Biochemist: How does a small protein cover a sheet rich in oily side chains while also satisfying the backbone hydrogen bonds along its exposed edge?

Structural biologist: That is the problem posed by type II secretion system protein N from Pseudomonadota. The structures and binding effects we discuss are all computed, and none is measured.

Biochemist: The target sequence is TPFTTLDLQGDVRLGWPDWRMIGQNAFGQLTVTIDSMSSRVSRVKPLGSYRAVLQAKGTDADLDLSTTQGPLFLDGHGSFGPGHGSFRGTAHAAPEQQANLAGLLNLLGHPIGNNQVSLIFGDATR

The starting 65-residue minibinder is MSNSSSFIAEFFAEILKFFQDLEKAYKKKGKDAVDLGKFEAEFKFNGSNLKEELKKVAEEIVKLL

Co-folded model of the target and the binder:
């Protein structure tokens, strides 16, 4: 898989101030941070640090992904639930690392110009 | 099509499975609702252990149910 092929590594912190589950519904805000992420396929280390916020709103949850530190910048928004999920975002590299990260970016997503790739899965046309 | 970022999909699919496992666990104990309160966890991950680390976190939460 892309996740296994990239062999991503990092320090994960996850948590919520509260989380309620009622039937098939969940409510709460999960924060996931990944610090000092790296990949076996890139000599640029670390790639960066990231924050994802998952806001549970019943059967579905909204995701907001952002970058707290580069040089690999990931940003996007998505929605997830039972049997479905979609995400739309982009990735790019700091100017000083564009040549070094070009290969990784092409593994992550589809080029859309200006040294950026698209990070899209599911029904991103919603 | 095939040019999406599947590593993000895989990472958050594991997060979804984590919550599905929690739901199954508290329902197996006869509960239809739970308030888990505050929670924090930290671990080092790599491409081969994310699923196992999330499973360990889920098992710890289940012990508190």
């Amino acid at each position: 898989t892309p996740f296994t092929t990239l062999d991503l590594q990092g320090d994960v912190r996850l948590g919520w101030p509260d989380w309620r589950m009622i039937g098939q519904n969940a409510f709460g805000q999960l924060t996931v941070t990944i610090d000092s992420m790296s990949s076996r396929v890139s000599r640029v280390k670390p790639l960066g640090s990231y924050r994802a916020v998952l806001q549970a709103k019943g059967t579905d949850a909204d995701l907001d992904l952002s970058t707290t530190q580069g040089p690999l910048f990931l940003d996007g928004h998505g929605s997830f639930g039972p049997g479905h999920g979609s995400f739309r975002g982009t990735a790019h590299a700091a100017p000083e690392q564009q040549a070094n990260l070009a290969g990784l970016l092409n593994l992550l997503g589809h080029p859309i110009g200006n040294n950026q790739v698209s990070l899209i899965f599911g029904d991103a046309t919603r | 099509m095939s040019n999406s970022s599947s590593f993000i999909a895989e990472f958050f699919a594991e997060i979804l499975k984590f919550f599905q496992d929690l739901e199954k666990a508290y329902k197996k104990k006869g509960k239809d609702a739970v308030d888990l309160g505050k929670f924090e966890a930290e671990f080092k991950f790599n491409g081969s252990n994310l699923k196992e680390e999330l499973k360990k976190v889920a098992e710890e939460i289940v012990k508190l149910l």

How do they meet?

Structural biologist: The binder's first helix lays hydrophobic side chains across the sheet, while its two strands pair with the target's edge. Each candidate carries one mutation and is compared with the baseline, the best design so far.

Biochemist: What happens with lysine in place of Ser6?

Structural biologist: Predicted binding is much weaker. This loop serine only grazes target Pro2, whereas lysine reaches target Phe121. Binder Ile8 and Phe12 lose contact with target Leu119 and Phe80, respectively. A long, charged side chain may disturb the helix's seating on this oily surface.

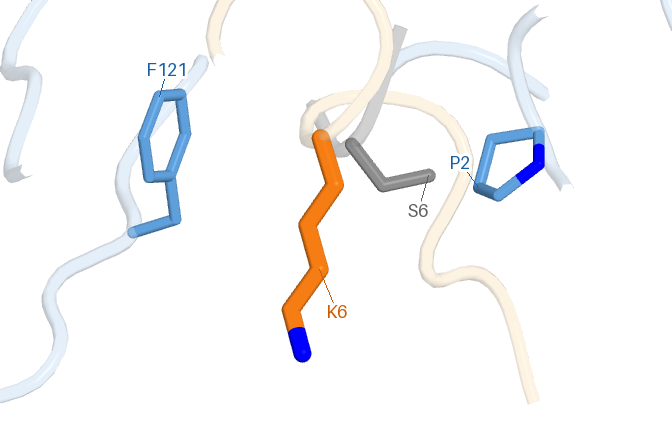
Lysine in place of Ser6 near target Pro2 and Phe121, with the old side chain gray, the new one orange and target residues blue. Throughout, dashed lines are the polar contacts of just the one model drawn; the description keeps to bonds found in a majority of the models.

Biochemist: And leucine in place of Gly37, between the binder's strands?

Structural biologist: It is predicted to impair binding. The backbone hydrogen bond to target Trp16 survives, but leucine adds no packing of its own. Binder Phe12 shifts its contacts, and binder Tyr26 loses a hydrogen bond. Perhaps this loop needs glycine's conformational freedom.

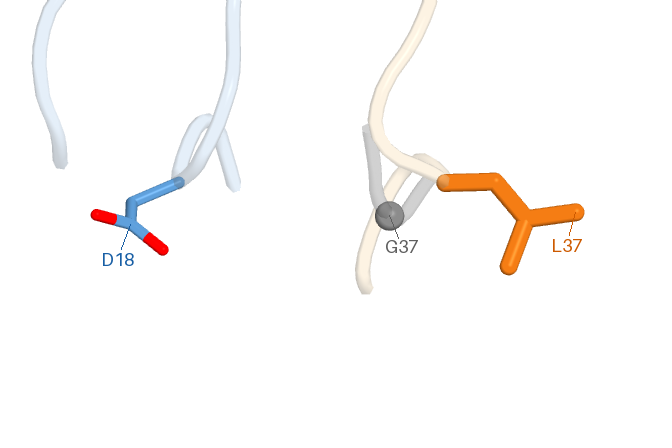
Leucine in place of Gly37, with target Asp18.

Biochemist: What about methionine in place of Phe7, in the first helix?

Structural biologist: The modelled interaction gets weaker. Both side chains touch target Leu8 and Leu108, but methionine trades target Phe3 for Pro2 and Leu6. I infer that a rigid aromatic ring fits this pocket better than a flexible chain, even one with more neighbors.

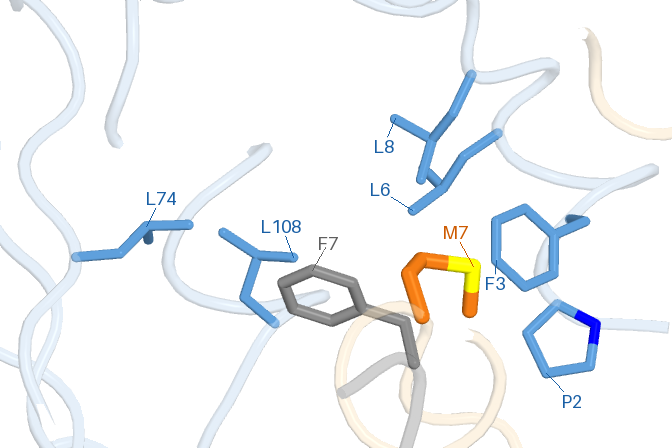
Methionine in place of Phe7, among target Pro2, Phe3, Leu6, Leu8 and Leu108.

Biochemist: Suppose the second strand has tyrosine in place of Phe43?

Structural biologist: That is predicted to destabilize the complex. Backbone pairing and packing with target Val12 remain, but contact with target Leu14 goes, and binder Phe45 loses some packing too. The added hydroxyl probably sits poorly in these nonpolar surroundings.

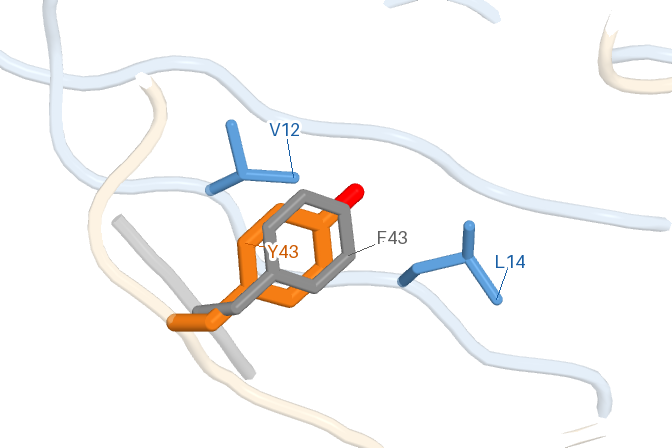
Tyrosine in place of Phe43, beside target Val12 and Leu14.

Biochemist: How does glutamate in place of Tyr26 fare?

Structural biologist: It is inferior by the score. From the first helix, tyrosine rests against target Met21 and hydrogen-bonds to the backbone of target Gly23. Glutamate makes no lasting contact, so the loss of both roles is a plausible cause.

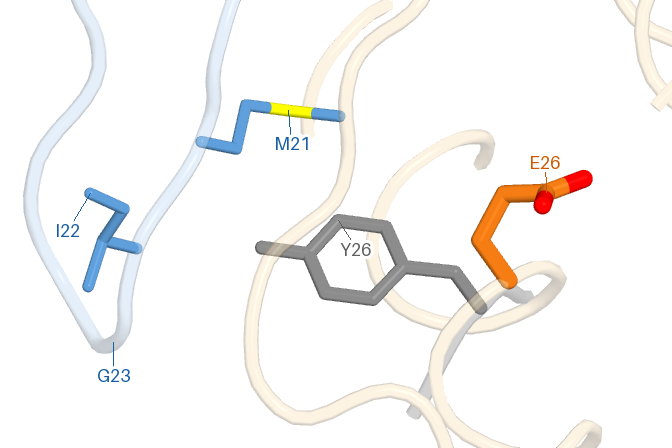
Glutamate in place of Tyr26, near target Met21, Ile22 and Gly23.

Biochemist: And alanine in place of Glu10, in the same helix?

Structural biologist: Predicted binding is essentially unchanged. Glutamate lies against target Phe3, while alanine touches target Pro2 instead. The acidic group seems dispensable here, and the starting design remains the baseline.

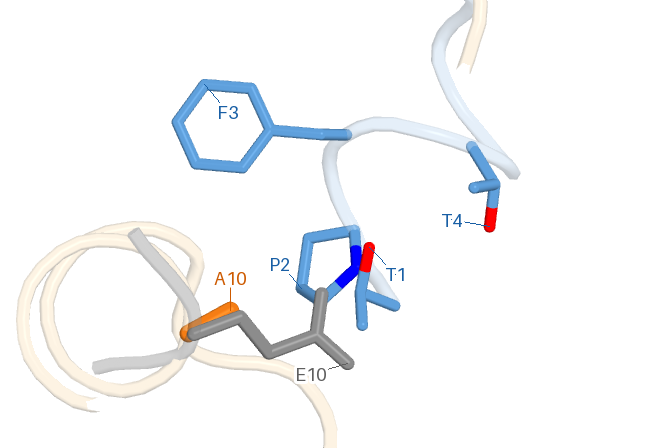
Alanine in place of Glu10, near target Thr1, Pro2, Phe3 and Thr4.

Biochemist: What does phenylalanine in place of Lys38 do?

Structural biologist: It is predicted to impair binding. This loop position keeps its backbone hydrogen bond with target Pro17 but stops packing against it, and binder Tyr26 loses its hold on target Met21 and Gly23. A flexible side chain may follow the proline's contour better than a ring.

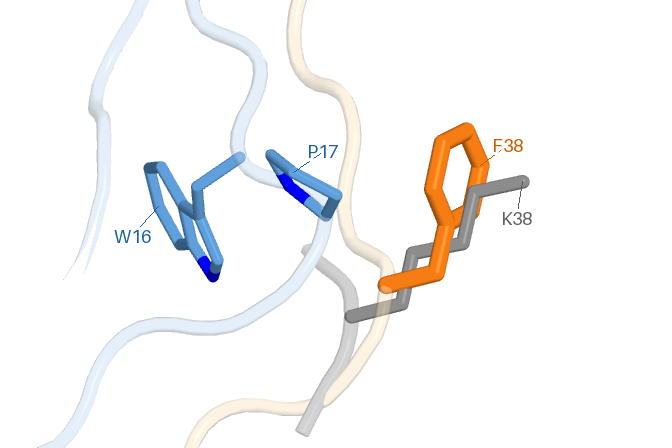
Phenylalanine in place of Lys38, beside target Trp16 and Pro17.

Biochemist: What about leucine in place of Phe19, midway along the first helix?

Structural biologist: Predicted binding is stronger, so this candidate becomes the baseline. Leucine keeps the contacts with target Trp19 and Leu30 but gives up target Trp16, and binder Phe18 moves from that tryptophan to target Leu14. The smaller side chain may let the helix settle more comfortably, though the contacts alone do not explain the gain.

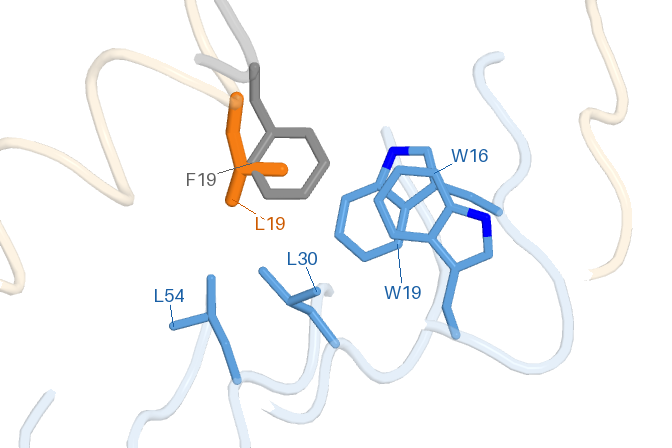
Leucine in place of Phe19, among target Trp16, Trp19, Leu30 and Leu54.

Biochemist: On that baseline, what comes of arginine in place of Lys38?

Structural biologist: The score is about level, so lysine stays. Arginine preserves both the backbone bond and the packing with target Pro17. Given the phenylalanine result, long, flexible, basic side chains appear to suit this loop.

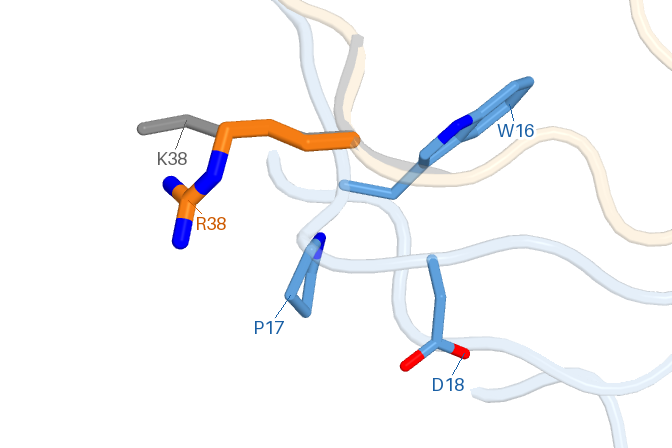
Arginine in place of Lys38, near target Trp16, Pro17 and Asp18.

Biochemist: And glycine in place of Ser6?

Structural biologist: The modelled interaction hardly changes. Serine brushes target Pro2 and Leu108 in this baseline, and glycine brushes only the proline. That suggests lysine's trouble came from its bulk or charge, rather than from losing the hydroxyl.

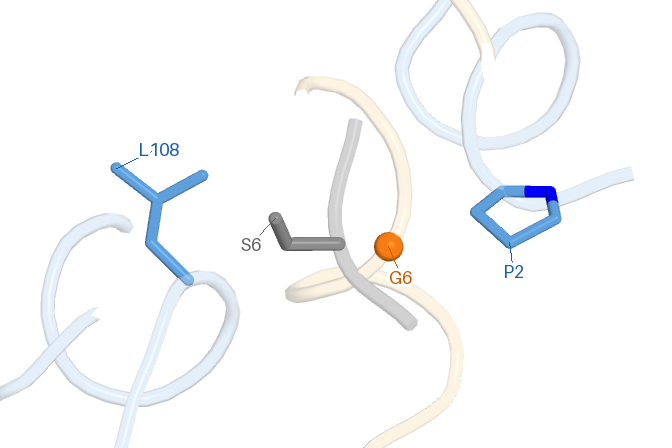
Glycine in place of Ser6, near target Pro2 and Leu108.

Biochemist: With the binder's Leu19 present, what does glutamate in place of Tyr26 do?

Structural biologist: Predicted binding is again weaker. Glutamate does touch target Met21 this time, but the hydrogen bond to target Gly23 is still missing, and binder Ala33 leaves target Ile22. Both results suggest that tyrosine's ring and hydroxyl are hard to replace with a carboxylate.

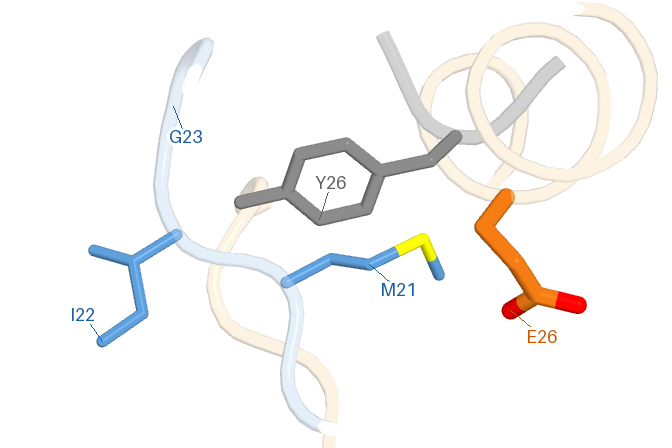
Glutamate in place of Tyr26 on the Leu19 baseline, with target Met21, Ile22 and Gly23.

Biochemist: What about alanine in place of Ser5?

Structural biologist: It has little predicted effect. This loop serine only skims target Pro2, and alanine has no steady partner, so there seems little to lose.

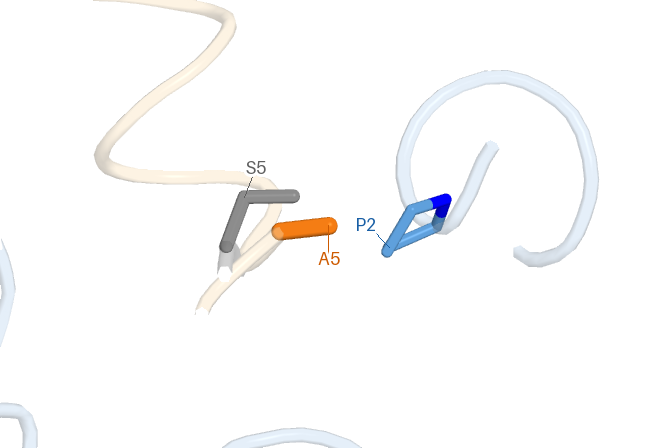
Alanine in place of Ser5, near target Pro2.

Biochemist: And leucine in place of Glu23, in the first helix?

Structural biologist: That is predicted to stabilize the complex, and it joins Leu19 in the binder's baseline. Glutamate scarcely reaches target Met21 and Gln24, whereas leucine packs against both. Binder Leu22 also gains contact with target Trp16. Covering the methionine with hydrocarbon instead of a charge probably extends the hydrophobic interface.

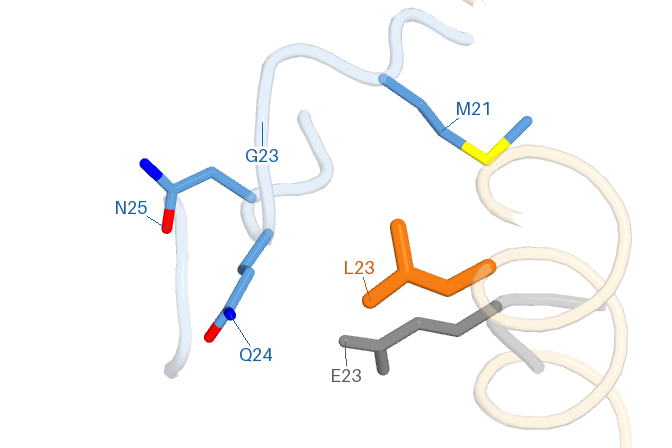
Leucine in place of Glu23, beside target Met21, Gly23, Gln24 and Asn25.

Biochemist: How does threonine in place of Phe45 compare, in the second strand?

Structural biologist: It is far inferior by the score. Threonine retains the backbone bond to target Gly10 and still touches target Gln9 and Val12, but it loses the ring's contacts with target Phe3 and Leu8. A short, polar side chain probably leaves that hydrophobic pocket underfilled.

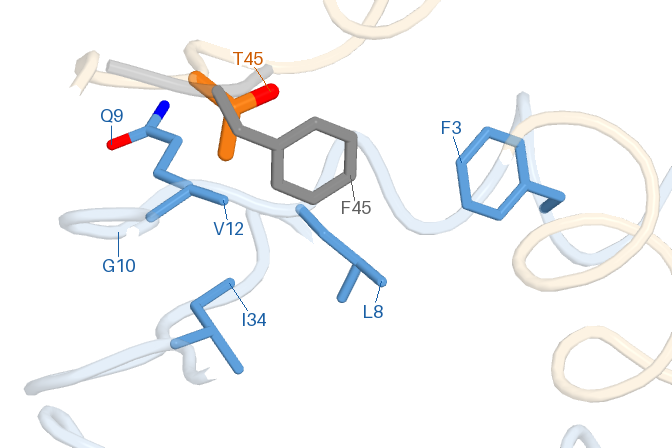
Threonine in place of Phe45, among target Phe3, Leu8, Gln9, Gly10, Val12 and Ile34.

Biochemist: What about reversing a charge, with aspartate in place of Lys24?

Structural biologist: Predicted binding stays much the same. Neither side chain at this helix position makes steady contact with the target, which likely explains the tolerance.

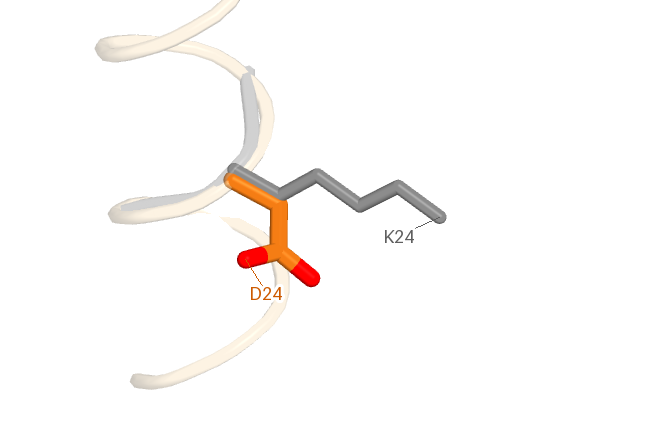
Aspartate in place of Lys24, with no target residue close enough to draw.

Biochemist: And leucine in place of Phe45?

Structural biologist: The modelled interaction is about as strong, and phenylalanine stays. Leucine loses target Phe3 and Gln9 but holds target Leu8 and Val12, along with the backbone bond. Set beside threonine, this suggests that hydrophobic bulk reaching target Leu8 matters more than aromaticity.

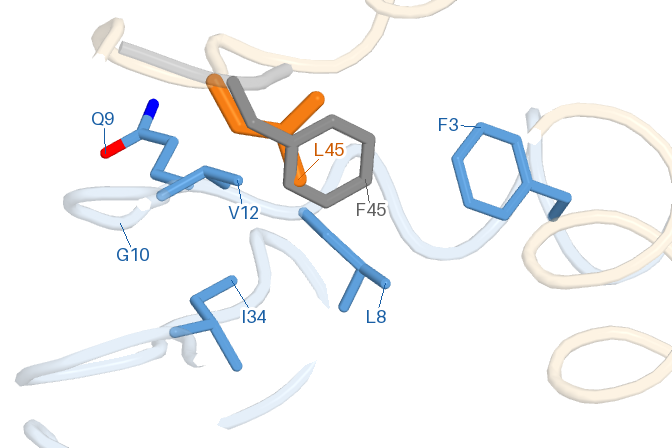
Leucine in place of Phe45, among target Phe3, Leu8, Gln9, Gly10, Val12 and Ile34.

Biochemist: What follows from threonine in place of Ser2?

Structural biologist: No real change in binding is predicted. This position lies in the binder's opening loop, where neither residue engages the target.

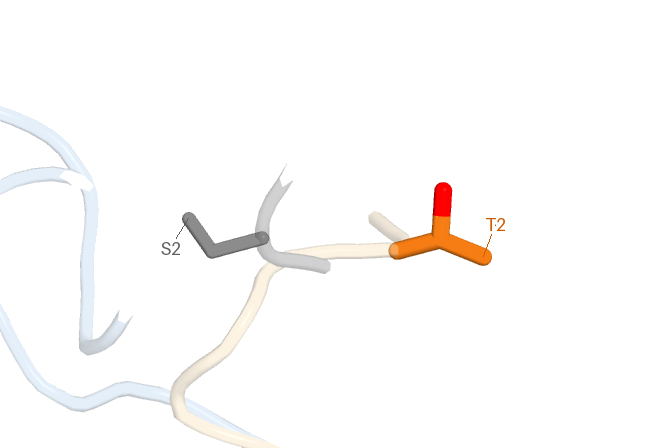
Threonine in place of Ser2, with the old binder laid onto the new pose and no target residue close enough to draw.

Biochemist: And phenylalanine in place of Leu50, in the second helix?

Structural biologist: The two are roughly tied by the score, so leucine stays. Each rests on target Phe3. Some contacts shift elsewhere, but the larger ring brings no evident advantage.

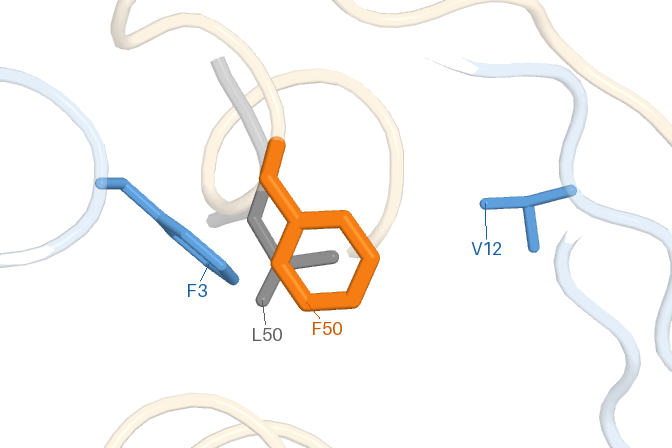
Phenylalanine in place of Leu50, near target Phe3 and Val12.

Biochemist: Which design comes out best overall?

Structural biologist: The one with leucine in place of both Phe19 and Glu23. Its predicted binding is much stronger than the starting design's, and its interface is modelled with confidence.

Its sequence is MSNSSSFIAEFFAEILKFLQDLLKAYKKKGKDAVDLGKFEAEFKFNGSNLKEELKKVAEEIVKLL

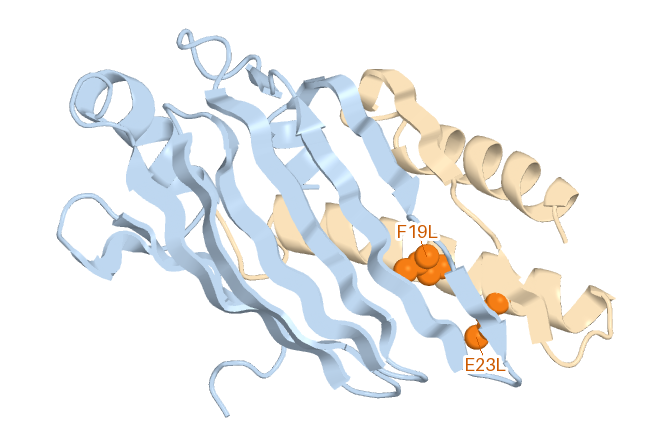
The final complex, with the target pale blue, the binder pale orange and the side chains that differ from the start as orange spheres.

Biochemist: So what does this target want from a binder?

Structural biologist: The predictions favor backbone pairing along the target's edge, from Gly10 to Gly23, backed by well-fitted hydrophobic side chains. On the binder's first helix, they favor phenylalanine at 7 against target Phe3 and Leu8, leucine at 19 against target Trp19 and Leu30, and leucine at 23 and tyrosine at 26 around target Met21. On its second strand, they favor phenylalanine at 43 and a large hydrophobe, phenylalanine or leucine, at 45. Binder Ile8, Phe11 and Phe12 also cover the sheet, though no mutation probes them directly.

In the binder's loops, the predictions favor a small residue at 6, glycine at 37, and lysine or arginine at 38. They argue against added polarity at 43 or 45, an acid at 23 or 26, and bulk at 6 or 37. Binder positions 2, 5, 10 and 24 tolerate the substitutions tried, with no predicted gain in binding.